# Editing a minibinder against a phage HNS binding protein

The target is an HNS binding protein from Caudoviricetes, the tailed phages, and the sequence used may be just one domain of it.

Target: MAITKRIRVSFDLKMVVSSKEEETMCRQLAEMTKAYAEGEKLDGLQLALVKTAIESGPESALEIAVKKTIKEELVDAFGDDQFGVSNLRFEVKQ

Starting minibinder: MEKLEKRVDKLEEILKYLIEKGDVKKNAKFIIELNLLYIEANLELIKESEDKEAYKKRFEKTLEEFKEFFKEYKEEFKDFIKEILEKYGIDLN

The two are predicted to dock like this:
């Protein structure tokens, strides 16, 4: 009989974005928004970032990008022979 | 021409939405950068247009709106605004 366990892991991350990094992010978001307005084809992440930046602001768009990066890193770290990553949940605290 | 005019119209729509929804101070850097791309698009539209006077009048109204916005946030974002204005060769003063 194989043993299967479901384990829940929780931890907090602190992210600090400098003023220069924020300016770069806003410039990149604006360029993506311009491309969107021009009818250029955006990939799924770019489109989500643009729509979120417009609807909720550039900080919310950053949160999407960070969440995607963390998910990819966790799947890479644990998506092997013995582990599966599922039901990833994120809570942004102020 | 049609694509360029559509781009200007769409950018204007997005900018009006961002300004009207509020929290302009929190989103100011994004709004400023997008406004400058909108200015660039208007200048291109004037260059390509057969009816330059109509588009120049539209652009002049836009510049007056942007001057008031930039004046309001000038001190809070002066280094960022200076960098953007230098990039596009715009003098607001």
């Amino acid at each position: 009989m194989a043993i299967t366990k479901r384990i829940r892991v929780s931890f907090d991350l602190k992210m600090v974005v400098s003023s220069k990094e924020e300016e770069t992010m806003c410039r990149q978001l604006a360029e993506m928004t311009k491309a969107y307005a021009e009818g250029e084809k955006l990939d799924g992440l770019q489109l989500a970032l643009v729509k979120t930046a417009i609807e909720s602001g550039p900080e919310s768009a950053l949160e999407i990008a960070v969440k995607k990066t963390i998910k990819e890193e966790l799947v890479d770290a644990f998506g092997d022979d013995q582990f599966g990553v599922s039901n990833l949940r994120f809570e942004v605290k102020q | 021409m049609e694509k360029l005019e559509k781009r200007v119209d769409k950018l204007e729509e997005i900018l009006k939405y961002l300004i009207e929804k509020g929290d302009v101070k929190k989103n100011a850097k994004f709004i400023i950068e997008l406004n400058l791309l909108y200015i660039e698009a208007n200048l291109e539209l004037i260059k390509e247009s057969e009816d330059k006077e109509a588009y120049k009048k539209r652009f002049e109204k836009t510049l007056e709106e942007f001057k008031e916005f930039f004046k309001e946030y000038k001190e809070e974002f002066k280094d960022f605004i200076k960098e953007i204005l230098e990039k596009y060769g715009i003098d607001l003063n």

The site is largely helical, spanning target residues S19 to E38 and A53 to E59. It mixes nonpolar side chains, such as A30, A37 and I54, with charged ones, such as E22, R27 and E55. The 93-residue binder faces it mainly with helices 1 and 2.

Every structure, gain, loss and tie described here is computed, not measured. Each step edits the binder and compares it with the reference, the best design so far.

## Step 1: I14→A + E33→Q + L34→E

With these three edits, the design is far less likely to bind, by the model, and has no reliable pose. In the reference, binder I14 rests against target T33 and I54, binder E33 forms a salt bridge with target R27, and binder L34 covers target A30 and T33. Shrinking one nonpolar side chain and charging another probably spoils the packing, but no single edit can be blamed. The starting design remains the reference.

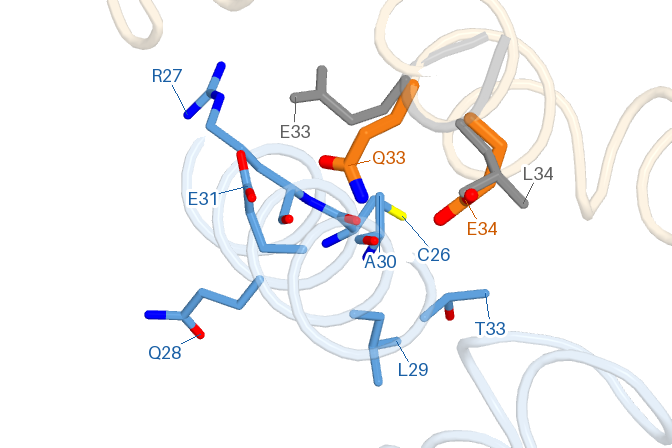
E33→Q and L34→E near target R27, A30 and T33, with the variant laid onto the earlier pose, old side chains in gray, new ones in orange and target residues in blue. Dashes in these pictures mark polar contacts in a single prediction; the description keeps to bonds found in a majority of the models.

## Step 2: N35→Y

This variant comes out ahead in the prediction and becomes the reference. Neither side chain at this helix 2 position holds a steady contact with the target, and binder N27 loses its contact with target P58. The contacts do not explain the gain.

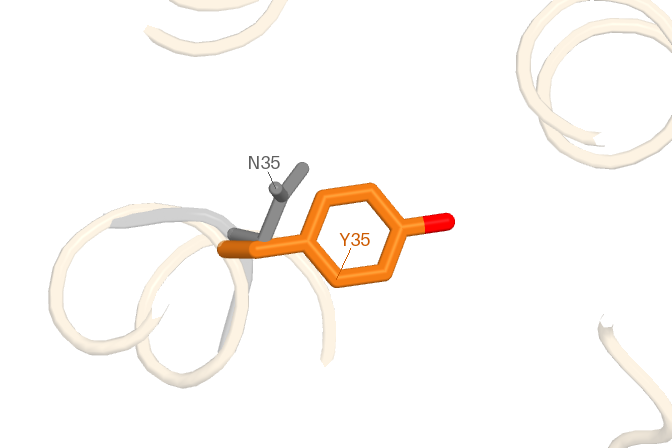
N35→Y, with no target residue close enough to draw.

## Step 3: E33→F

Computed binding goes up, and the edit is carried forward. In the reference, binder E33 on helix 2 lies against target C26 and R27, its initial salt bridge no longer evident. Phenylalanine keeps both contacts and reaches target E23, while binder N27 regains target P58. The ring plausibly suits this patch because it can cover the cysteine and the nonpolar stems of the charged residues.

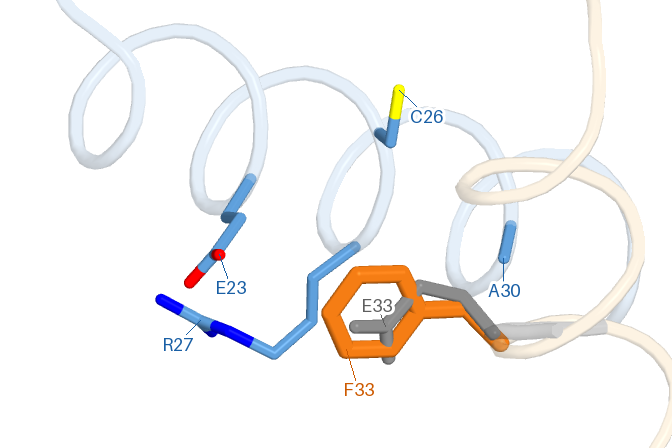
E33→F beside target E23, C26, R27 and A30.

## Step 4: K26→L

Predicted binding is weaker, so lysine stays. Binder K26, on helix 2, only grazes target E59, and leucine brushes target P58 instead. A new hydrogen bond from binder R7 to the backbone of target E38 does not compensate. Losing a positive charge near a glutamate may be the cost.

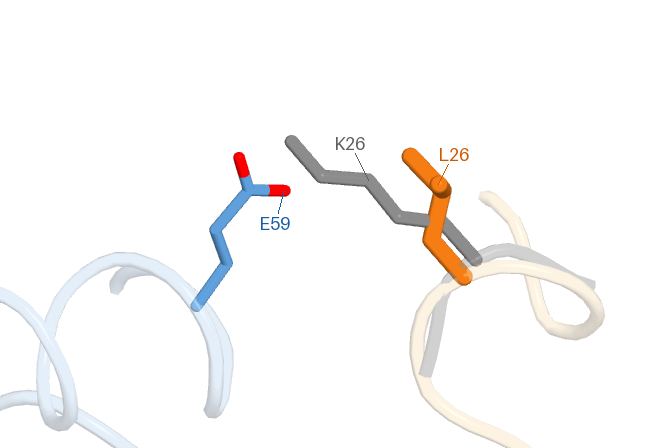
K26→L near target E59.

## Step 5: L18→I + F66→L + F70→L

The combination is more likely to bind, by the model, and all three edits enter the reference. Binder residue 18, on helix 1, meets target I54 both before and after, while 66 and 70, on helix 3, make no lasting target contact.

Elsewhere, binder I14, K21 and F80 gain packing against target A37, E55 and E23, respectively. Binder N27 and F30 lose target P58 and C26, and binder K29 loses a hydrogen bond to target S19. The helices may have settled differently, but the credit cannot be divided among the edits.

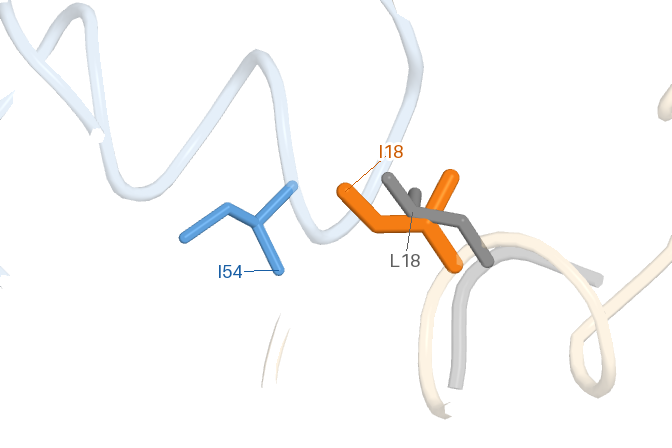
L18→I against target I54.

## Step 6: L37→A

Computed binding is essentially level, and the reference keeps leucine. From helix 2, binder L37 spans target A30, E31 and K34, whereas alanine reaches only K34. Binder F30 picks up target C26, and binder I14 loses target A37. Leucine's extra coverage appears dispensable here.

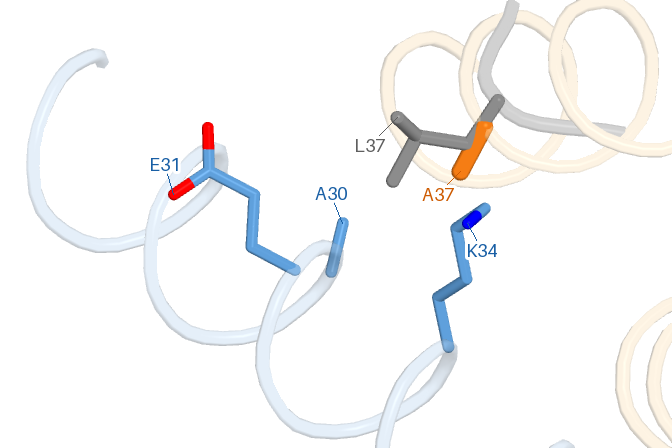
L37→A facing target A30, E31 and K34.

## Step 7: K29→M

The prediction is a tie, leaving lysine in place. Binder K29, on helix 2, lies along target E22, E23 and C26 and forms a salt bridge with E22. Methionine still packs against E22 and C26 without any charge. This suggests that a long, flexible side chain suffices, perhaps because an exposed salt bridge adds little in water.

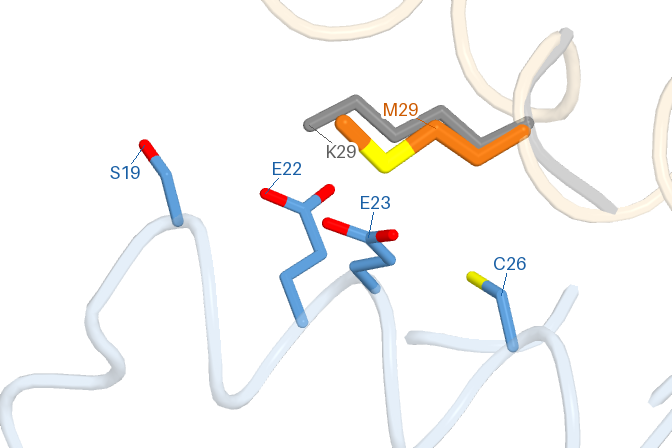
K29→M near target S19, E22, E23 and C26.

## Step 8: E5→I

Predicted binding hardly moves, and the edit is set aside. This helix 1 position has no consistent target contact with either side chain. Binder K29 stops packing against target E22, at no evident cost.

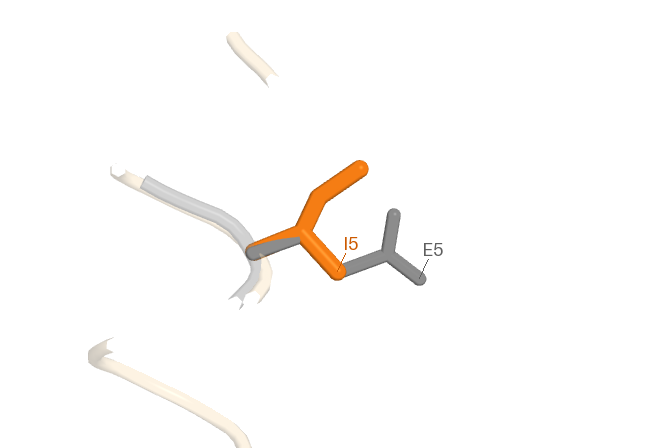
E5→I, with no target residue within drawing range.

## Step 9: I14→N

Asparagine comes out behind in the prediction, so isoleucine stays. Binder I14 nestles among target T33, Y36, A37 and I54. Asparagine loses Y36 and only skims the other three, probably because a polar amide is a poor filling for this mostly nonpolar patch. Binder K21 and K29 also lose packing, and a new salt bridge between binder K26 and target E59 does not offset the losses.

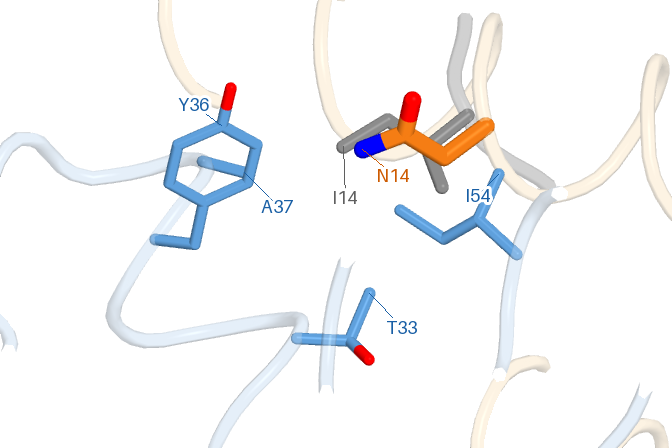
I14→N among target T33, Y36, A37 and I54.

## Step 10: F30→Q

Computed binding goes down, and the reference is unchanged. Binder F30 extends from helix 2 to target L29, A30, A53 and P58, all nonpolar. Glutamine retains P58 and forms a hydrogen bond to the backbone of A53, but gives up the other packing. Binder F33 also loses target E23. One hydrogen bond seems a poor exchange for a buried aromatic ring.

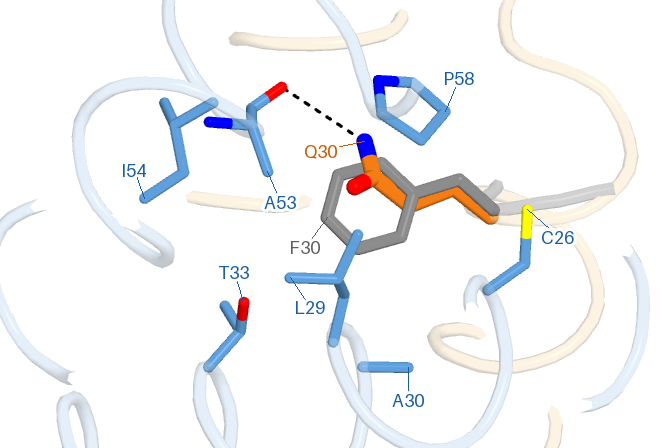
F30→Q surrounded by target residues including L29, A30, A53 and P58.

## Step 11: K21→R + K29→A + L34→Y

Predicted binding is far weaker, with no dependable pose, and the edits are dropped. In the reference, binder K21 contacts target E55, binder K29 pairs with target E22, and binder L34 sits against target A30 and T33. Tyrosine may be too bulky for leucine's space, and alanine lacks the reach of lysine or methionine. Either explanation is tentative, since all three edits came together.

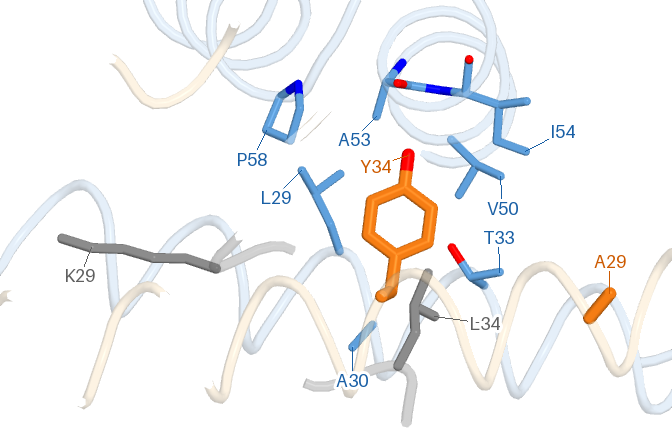
L34→Y and K29→A, shown with target residues including A30, T33 and I54.

## Step 12: Y17→H

By the model, this variant is about as likely to bind as the reference, which keeps tyrosine. Binder Y17, on helix 1, rests on target I54 and E55 and hydrogen-bonds to E55. Histidine loses I54 but preserves both interactions with E55, as a few contacts appear along helix 2. Either polar ring seems adequate here.

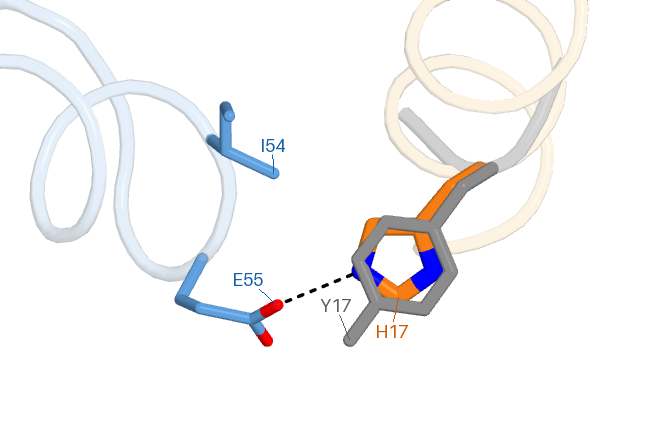
Y17→H beside target I54 and E55.

## Step 13: I81→V

The two designs finish level in the prediction, so isoleucine stays. Neither residue at this helix 4 position steadily touches the target. Trimming one carbon appears harmless, and binder F30's added contact with target C26 brings no clear benefit.

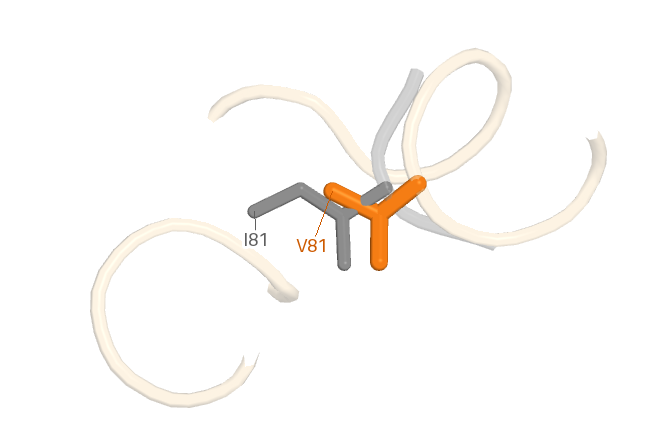
I81→V, with no target residue near enough to show.

## Step 14: L11→D + I18→M + K29→Y

Computed binding falls steeply, no convincing pose emerges, and the reference stands. Binder L11, on helix 1, ordinarily covers target K34 and A37, binder I18 meets target I54, and binder K29 lies along target E22, E23 and C26. Aspartate would put a short, charged group where leucine supplies nonpolar packing. That is a plausible cause, but the other two edits may contribute.

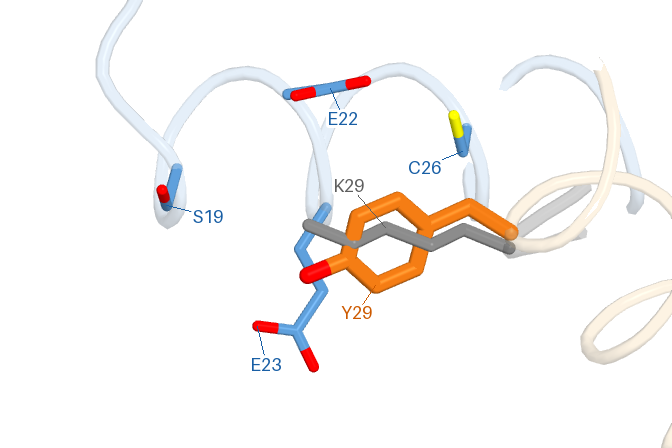
K29→Y near target S19, E22, E23 and C26.

## Step 15: K26→R

Predicted binding is much the same, and lysine is retained. Arginine turns the binder's glancing contact with target E59 into a salt bridge, and binder K29 gains another with target E23. Taken with the leucine result, this suggests that positive charge helps at binder position 26, while a closer ion pair adds little.

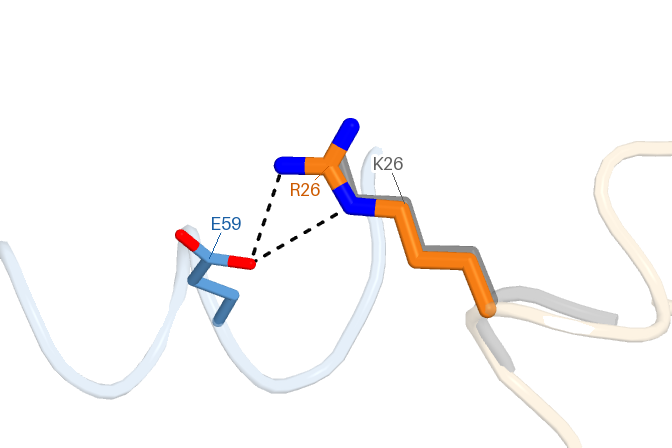
K26→R beside target E59.

## Step 16: R7→H

The edit comes out neither ahead nor behind in the prediction and is not kept. Binder R7, early in helix 1, leans against target E38. Histidine keeps that contact and adds a hydrogen bond to the backbone of E38, while binder I14 loses target A37. This edge of the interface apparently does not need arginine's charge.

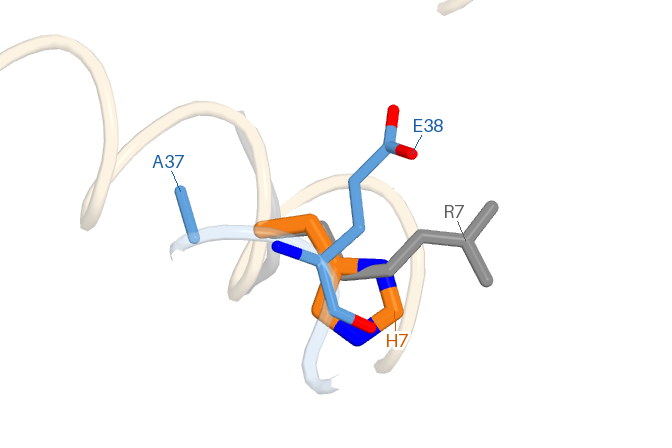
R7→H near target A37 and E38.

## The final design

The best design is the one from step 5, carrying L18→I + E33→F + N35→Y + F66→L + F70→L. It is far more likely to bind than the starting design, by the model, and its interface is predicted with confidence.

Final minibinder: MEKLEKRVDKLEEILKYIIEKGDVKKNAKFIIFLYLLYIEANLELIKESEDKEAYKKRFEKTLEELKEFLKEYKEEFKDFIKEILEKYGIDLN

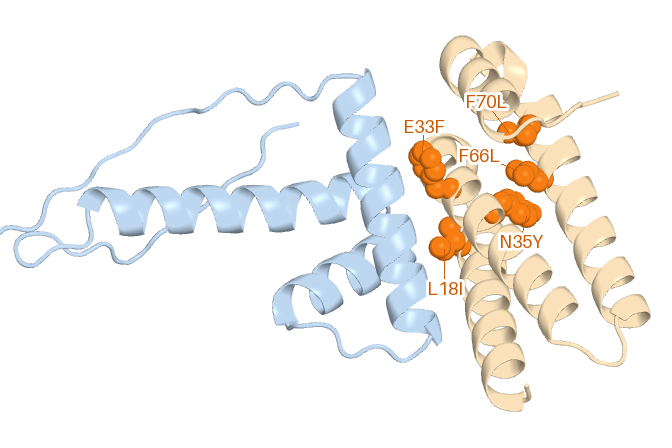
The whole final complex, with the target in pale blue, the binder in pale orange and side chains that differ from the start as orange spheres.

## What this target wants from a binder

The predictions favor a nonpolar center built from helices 1 and 2. Binder position 14 calls for a hydrophobic side chain such as isoleucine against target T33, Y36, A37 and I54. Binder position 30 calls for a large nonpolar one such as phenylalanine against target L29, A30, A53 and P58. At binder position 33, phenylalanine is preferred to glutamate over target E23, C26 and R27. Binder L11, I18 and L34 complete this surface, though they were only edited in combinations.

At the rim, the predictions favor lysine or arginine at binder position 26, near target E59. They tolerate histidine at binder positions 7 and 17, methionine at 29 and alanine at 37, each tested separately. Binder Y35 is also favored, despite having no steady target contact.

The predictions argue against polar amides at binder positions 14 and 30, against leucine at 26 and, less certainly, against acidic residues at 11 and 34 or tyrosine at 34. In these models, an added hydrogen bond or salt bridge does not make up for lost packing at the center.